User: What surface does this minibinder cover on its target, a bacterial putative pre-16S rRNA nuclease?

Target: MKTILCLDLGTAHTGIAISREGMLAEPLATIFESQKDKLLGKLLPFIAKNNPETIVIGVPHHGPLVETASSLKKELQKVFSGKIVLFSEDFSSRSARSLLKKSGKTLMRRKKSEHQTAAAIILEDYLDNADN

Starting binder: NNLSYEELERIVKELALKYFEAVKAANAANGEPDFNEADIMSSMADVFEDLKAMGLSKKQLRKAKKIGFAYLYQLQDQ

A model of the two together, with the target as the first chain:
């Protein structure tokens, strides 16, 4: 069984997605936490409940969240024995995510949590690369 | 199940369109915004569940995933 959690880090929130069969990513939850030293504690229940083999952390192109992602990986390594992957958006856009960006439609006003959906999009890109 | 690519594409698009129309109608009835990315992800999960019930191979499911996402984003852009 190949369970993967994917994290999309933001400044005040973290989107979480899951793939239980390694085939399709699904949005799971959003954690609202702006303090990075508290984020790990809020992630641990999701790790314990879902028992992933791999945690994927989306790494943005630039900005302060690049260091946040690296720091989170180091902290997770202390308590999680599975595989932790930093996955860059620079190498992921060959699929439906690329089509979404090309559509040009801004969805910032949508009421649904975009953070866990964004994490699912990242995880889909990861799964697509692993199948290659 | 031994489907040609053309048959797979037709079935995937029919399923995707079915869920797209159902979600749009539900969103309109609830005063919600139009079809967004979360709706795309949930619709693909529903399509995938139907395709798995048909006994498709792992390779066919990967192809179906690409067809389905591309079509749902295209429908969203309308």
């Amino acid at each position: 069984m190949k369970t993967i959690l994917c994290l999309d880090l933001g400044t005040a929130h973290t989107g979480i997605a899951i793939s239980r069969e390694g085939m399709l990513a699904e949005p799971l939850a959003t954690i609202f936490e702006s303090q990075k030293d508290k984020l790990l504690g809020k992630l641990l229940p999701f790790i314990a409940k879902n028992n992933p083999e791999t945690i994927v952390i989306g790494v943005p192109h630039h900005g302060p969240l690049v260091e946040t992602a690296s720091s989170l990986k180091k902290e997770l390594q202390k308590v999680f024995s599975g595989k932790i992957v930093l996955f860059s958006e620079d190498f992921s856009s060959r699929s439906a995510r690329s089509l979404l960006k090309k559509s040009g439609k801004t969805l910032m006003r949508r009421k649904k949590s975009e953070h866990q959906t964004a994490a699912a999009i990242i995880l889909e890109d990861y799964l697509d690369n692993a199948d290659n | 199940n031994n489907l040609s690519y053309e048959e797979l594409e037709r079935i995937v698009k029919e399923l995707a369109l079915k869920y797209f129309e159902a979600v749009k109608a539900a969103n309109a009835a609830n005063g919600e915004p139009d079809f967004n990315e979360a709706d795309i992800m949930s619709s693909m999960a529903d399509v995938f569940e139907d395709l798995k019930a048909m006994g498709l191979s792992k390779k066919q499911l990967r192809k179906a995933k690409k067809i389905g996402f591309a079509y749902l984003y295209q429908l969203q852009d309308q």

Advisor: It covers a largely nonpolar stretch of the target, around M23, L24 and P27, and a helical surface bearing L100, A120, I121 and the acidic E124. The 78-residue binder meets these with its second and third helices. All structures and outcomes here are computed, with effects on binding inferred from modelled complexes rather than measured. Each mutant is compared with the template, the best design so far.

User: What do N36V and A45V do?

Advisor: The pair is predicted to be beneficial and enters the template. In helix 2, A45 only grazes target L24, whereas the larger valine rests against target E26. Loop position 36 trades a faint contact with target R110 for one with R109. Fuller packing at 45 may explain the gain, though the binder also shifts.

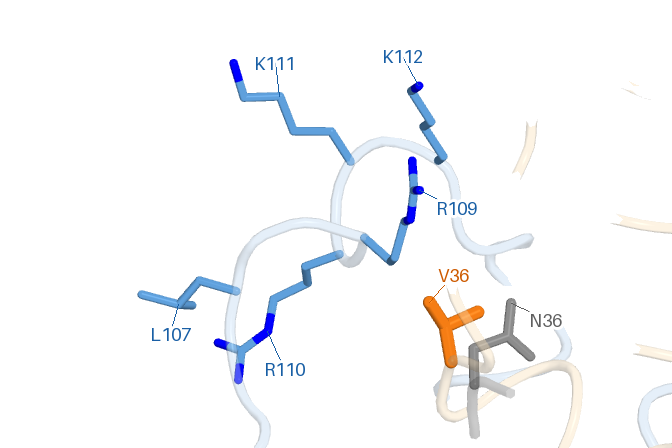
N36V near target R109 and R110, with the old side chain gray, the new one orange and target residues blue. These views use one predicted model apiece and draw its polar contacts as dashes; the text goes by what most predictions agree on, which may be fewer bonds.

User: What about A38T, K65Y and D77Y?

Advisor: This mutant ranks far worse and has no reliable placement. In the template, A38 meets target T117 and D77 meets target K105. Binder K65 lies against target L24, hydrogen-bonds to the M23 backbone and forms salt bridges with E124 and D128. Tyrosine lacks the charge for those bridges, a plausible cause that is not isolated here.

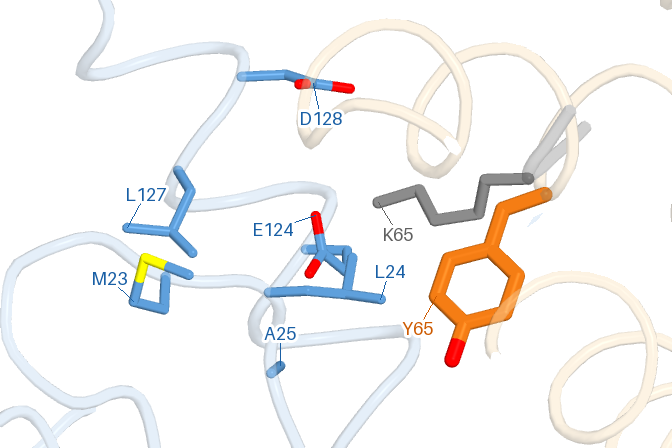
K65Y beside target M23, L24, E124 and D128.

User: How do E37N, M41I and L61Y fare?

Advisor: They are predicted to diminish binding sharply, leaving the pose uncertain. Binder M41 normally lies across target P27, A120 and I121, with E37 also against I121 and L61 just reaching target M23. Isoleucine branches near the backbone and may fit that patch less well than methionine, but the other substitutions could contribute.

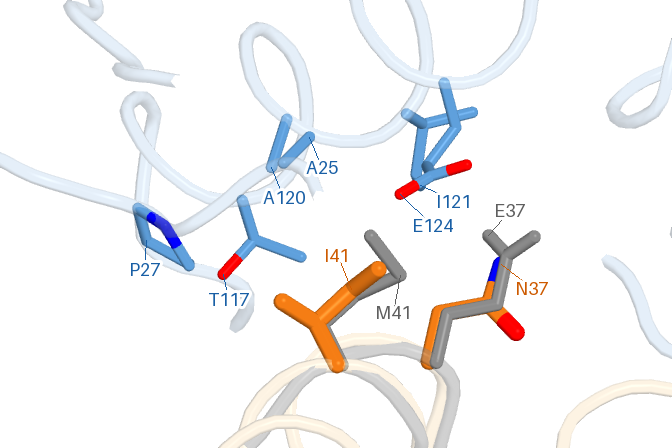
M41I and E37N overlaid on the template's pose, near target P27, A120 and I121.

User: And A38Q with D77A?

Advisor: The modelled interface improves, and both are kept. In helix 2, Q38 retains alanine's contact with target T117 and also reaches R110. In helix 3, A77 only brushes target G104 and K105, where aspartate sits firmly against K105. Glutamine's longer reach seems the likelier source of the gain.

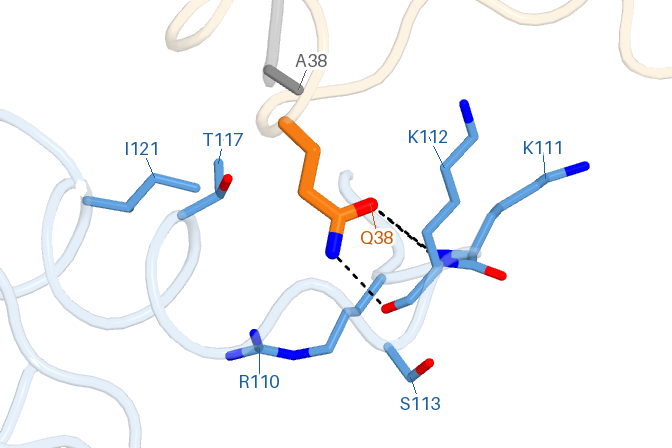
A38Q near target R110 and T117.

User: What happens with A70G and Q76R?

Advisor: They are predicted to be strongly deleterious. Glycine loses alanine's light contact with target L100. R76 hydrogen-bonds to target S103, replacing glancing contacts with T106 and M108, and the binder moves. Glycine may loosen helix 3, or arginine may favor a poorer placement.

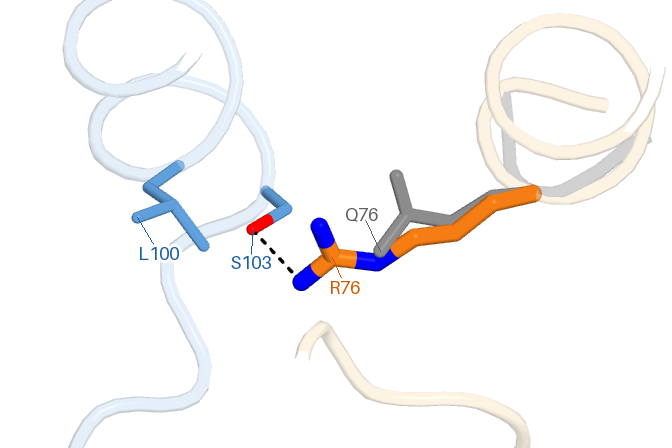
Q76R near target L100 and S103, with the template overlaid on the mutant's pose.

User: What do the predictions say about M41N and F69E?

Advisor: The pair is expected to hurt badly, and no dependable pose emerges. In this template, M41 contacts target L24, T117, A120 and I121, while F69 rests on target L24, R97 and E124. Both substitutions put polar groups where nonpolar side chains cover the target, and E69 might also repel target E124.

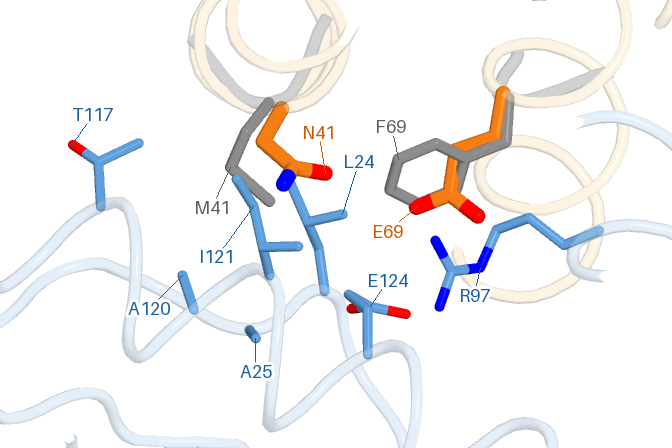
M41N and F69E overlaid on the template's pose, near target L24, I121 and E124.

User: How about V36Y, F48L and Y73F?

Advisor: The mutant ranks far worse, with its placement unresolved. Template V36 skims the target loop around R109, F48 covers target M23 and L24, and Y73 lies against target R97, L100 and K101. Added loop bulk, altered packing at 48 or the missing hydroxyl at 73 could each be responsible.

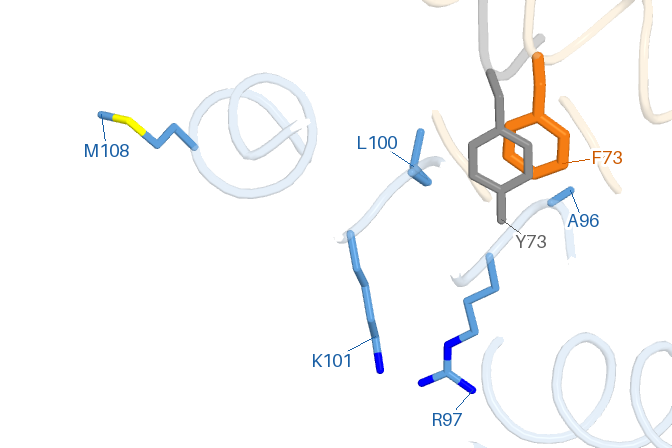
Y73F beside target R97, L100 and K101.

User: What is the effect of V36G with F69Y?

Advisor: The modelled interface deteriorates markedly. G36 gives up valine's light touch on the target loop, and Y69 keeps target L24 and E124 but loses R97. As the binder shifts, its Q38, M41 and Y73 part from target T117, I121 and R97, respectively. A more flexible loop or the added hydroxyl may thus disturb packing well beyond the substituted sites.

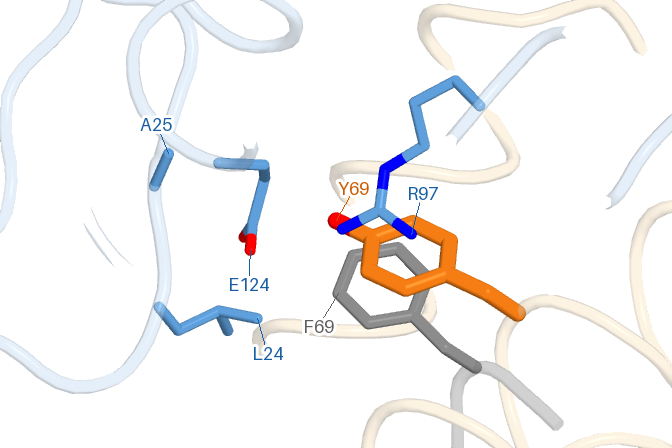
F69Y among target L24, R97 and E124.

User: And Q38A with Q76M?

Advisor: This pair is predicted to diminish binding. Alanine only grazes target S113 and T117, where glutamine packs against R110 and T117. Position 76 stays peripheral, moving from target T106 and M108 to L107. Binder E32 gains a salt bridge to target R110, and E37 a contact with target R97, but these apparently do not compensate. The result supports a role for glutamine's reach without isolating it.

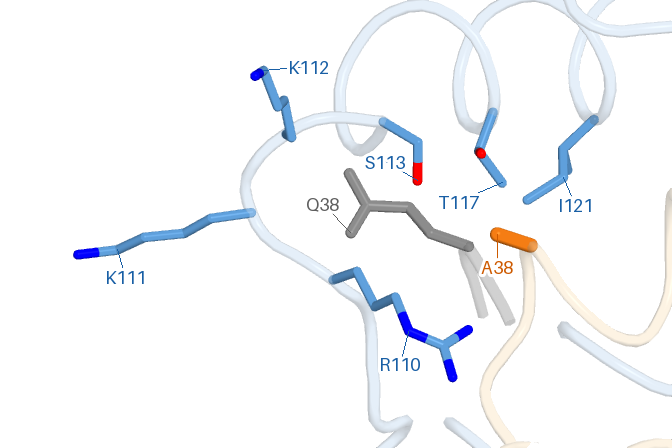
Q38A near target R110, S113 and T117.

User: What follows from E32A and F69E?

Advisor: They are predicted to be highly deleterious, and the binder cannot be placed reliably. E32 has no stable target partner in this template, so suspicion falls on position 69. There a ring lying against target L24, R97 and E124 gives way to a carboxylate, probably a poor neighbor for both the leucine and the acid.

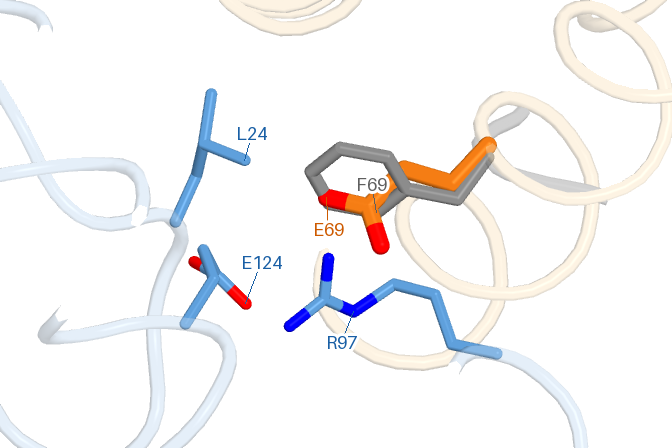
F69E overlaid on the template's pose, beside target L24, R97 and E124.

User: How does D34Y with K52N compare?

Advisor: It ranks worse. Loop position 34 makes only marginal contact with target R109 as either residue, so the ring adds little. N52 loses lysine's salt bridge to target E26 and finds no replacement. That loss is the likelier cause, since asparagine is shorter and uncharged.

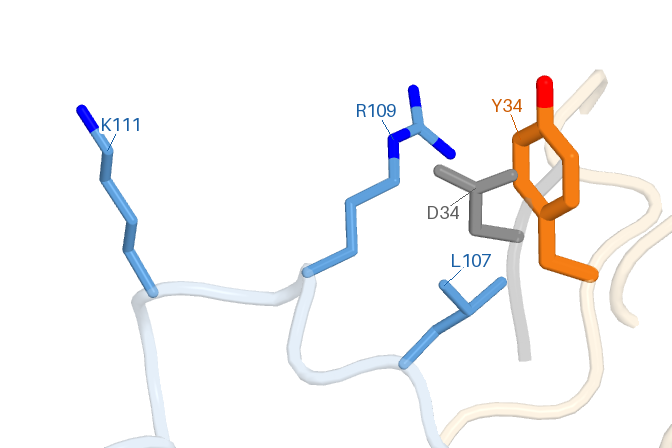
D34Y near target L107, R109 and K111.

User: What about D34E, M41Y and F69K?

Advisor: Together they are expected to hurt. E34 turns a faint contact with target R109 into a backbone hydrogen bond. Y41 keeps target T117, A120 and I121 while exchanging L24 for P27 and E124, and K69 replaces aromatic packing with a salt bridge to target E124. The binder shifts, gaining contacts such as R62 on target D131, but its M44 leaves target L24 and its Y73 leaves target R97. The new polar bonds may not repay the lost packing.

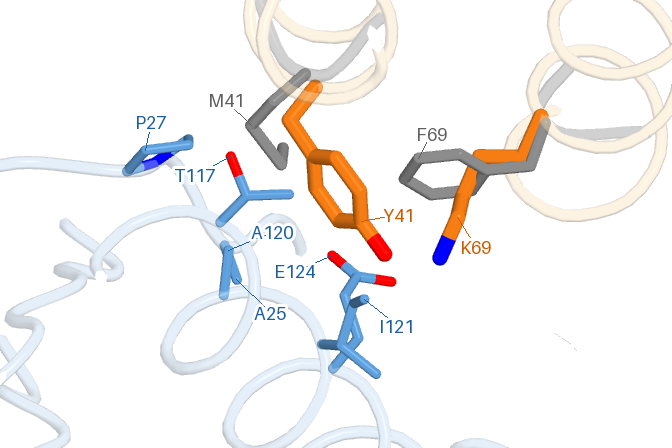
M41Y and F69K near target P27, I121 and E124, with the template overlaid on the mutant's pose.

User: And V36G, F69K and Y73H?

Advisor: This mutant is predicted to diminish binding greatly and yields no trustworthy pose. It removes valine's light loop contacts and replaces the helix 3 rings that together cover target L24, R97, L100, K101 and E124. Lysine and the smaller, more polar histidine probably cover that surface poorly, though glycine may share the blame.

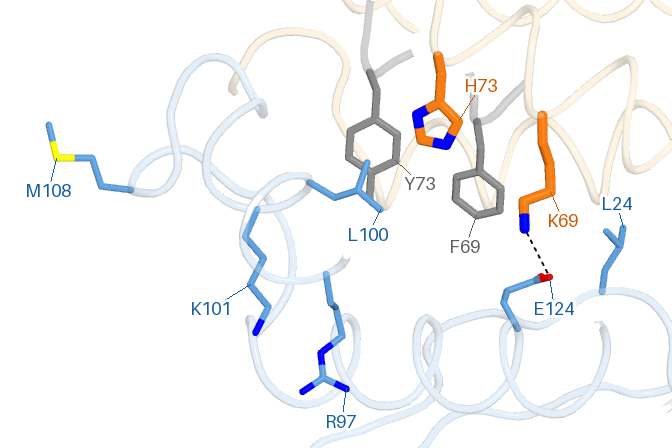
F69K and Y73H near target L24, R97, L100 and E124.

User: What do K52H and Y73E do?

Advisor: The modelled interface deteriorates severely. The binder moves, and neither new residue holds a lasting target contact. Histidine, mostly uncharged, loses the salt bridge to target E26. Glutamate loses tyrosine's packing on target R97, L100 and K101, suggesting that a charge complementary to those basic residues is no substitute for the ring.

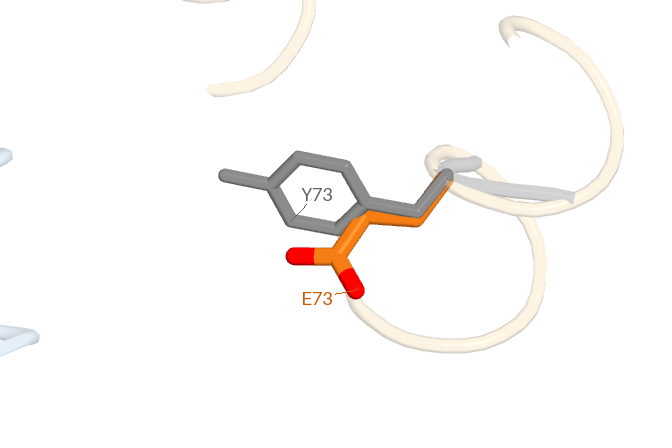
Y73E with the template overlaid on the mutant's pose and no target residue near enough to draw.

User: How do V12A and M41F fare?

Advisor: They are predicted to boost binding and join the template. F41 keeps methionine's contacts with target T117, A120 and I121 and trades L24 for P27. Binder E32 gains a salt bridge to target R110, while binder M44 leaves target L24. Position 12, in helix 1, has no regular target contact either way, so the gain probably comes from a broad ring fitting this mostly nonpolar patch.

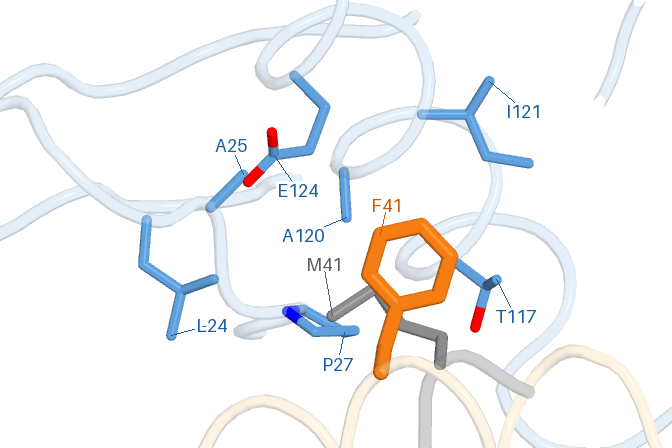
M41F against target P27, T117, A120 and I121.

User: What about K58D with A64G?

Advisor: The pair is predicted to be neutral, so the template stays. D58 sits more firmly against target M23 than lysine does, and position 64 makes no sustained target contact before or after. Either both matter little, or glycine's cost to the helix cancels a small gain.

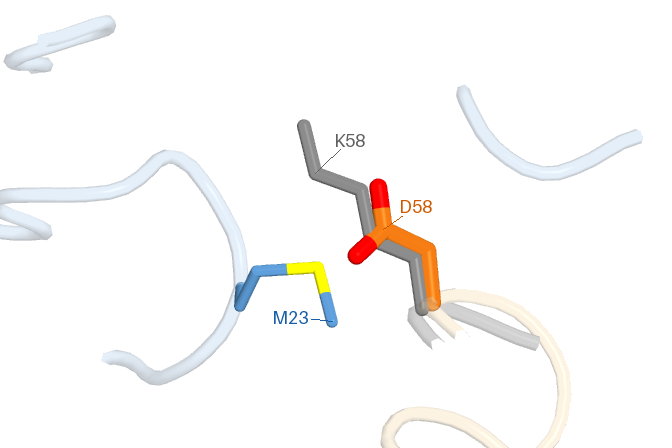
K58D beside target M23.

User: And K52Y, K65L and Q76V?

Advisor: The mutant ranks far worse and lacks a convincing pose. Template K52 now pairs with target E21, K65 bridges target E124 and D128 and bonds to the M23 backbone, and Q76 merely skirts the target loop around L107. Losing both positive charges probably matters most. Leucine might still cover target L24, but cannot supply lysine's polar bonds.

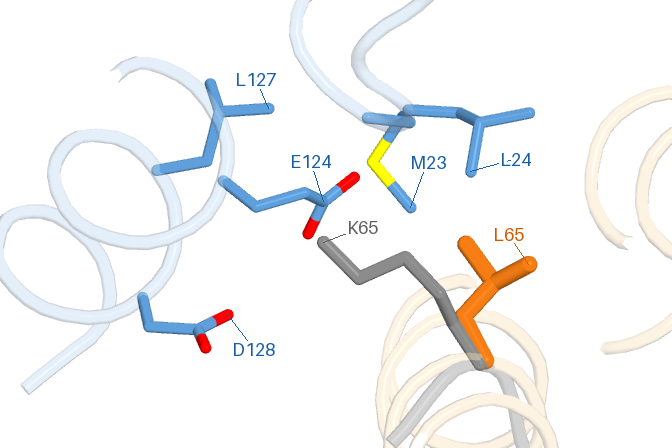
K65L overlaid on the template's pose, near target M23, L24, E124 and D128.

User: What happens with F48M, K58D and Q76M?

Advisor: They are expected to help, and all are carried forward. M48 covers target M23 and L24 as phenylalanine does, D58 closes on M23, and M76 settles against target L107, which glutamine only brushes. Binder E37 also gains target L107, and binder Y73 hydrogen-bonds to target R97. Flexible methionines may suit these nonpolar spots, but no substitution earns sole credit: K58D also appears in a neutral mutant and Q76M in a worse one.

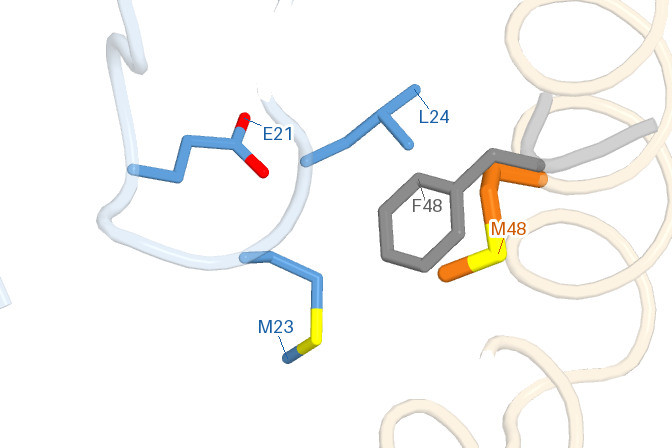
F48M near target E21, M23 and L24.

User: Which design ranks best overall?

Advisor: The mutant just described ranks best, far above the start. It carries V12A, N36V, A38Q, M41F, A45V, F48M, K58D, Q76M and D77A, and its interface is predicted with confidence.

Final binder: NNLSYEELERIAKELALKYFEAVKAANAANGEPDFVEQDIFSSMVDVMEDLKAMGLSDKQLRKAKKIGFAYLYQLMAQ

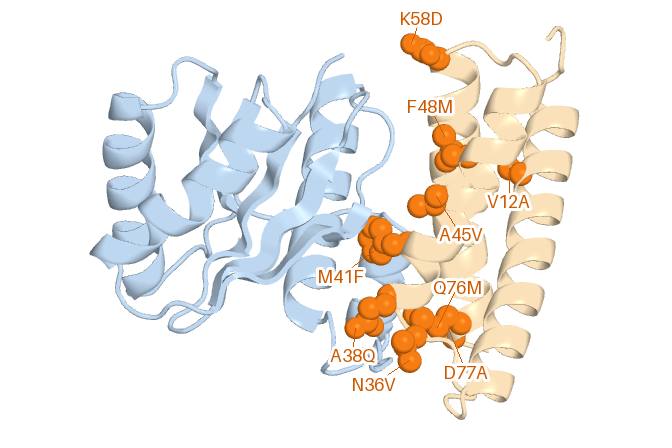
The whole final complex, with the target pale blue, the binder pale orange and side chains that differ from the start as orange spheres.

User: What does this target want from a binder?

Advisor: The predictions favor nonpolar packing bordered by complementary charges, although single-position preferences are inferred from combined substitutions. On binder helix 2, they favor phenylalanine at 41 over target P27, A120 and I121, valine at 45, and methionine at 48 over target M23 and L24. On helix 3, they favor F69 against target L24 and E124, Y73 against target R97 and L100, and, in this context, M76 against target L107.

Around that packing, binder K65 pairs with target E124 and D128, and binder K52 with target E21 or E26. The target's basic loop at R109 and R110 is met by the binder's long, polar Q38 and acidic E32, E37 and D39.

The predictions disfavor mutants that remove the lysine at 52 or 65, replace F69 or Y73 even with similar rings, shorten Q38, or put asparagine or isoleucine at 41 or glycine at 36 or 70. A new hydrogen bond or salt bridge is no assurance of a better design when existing packing is lost.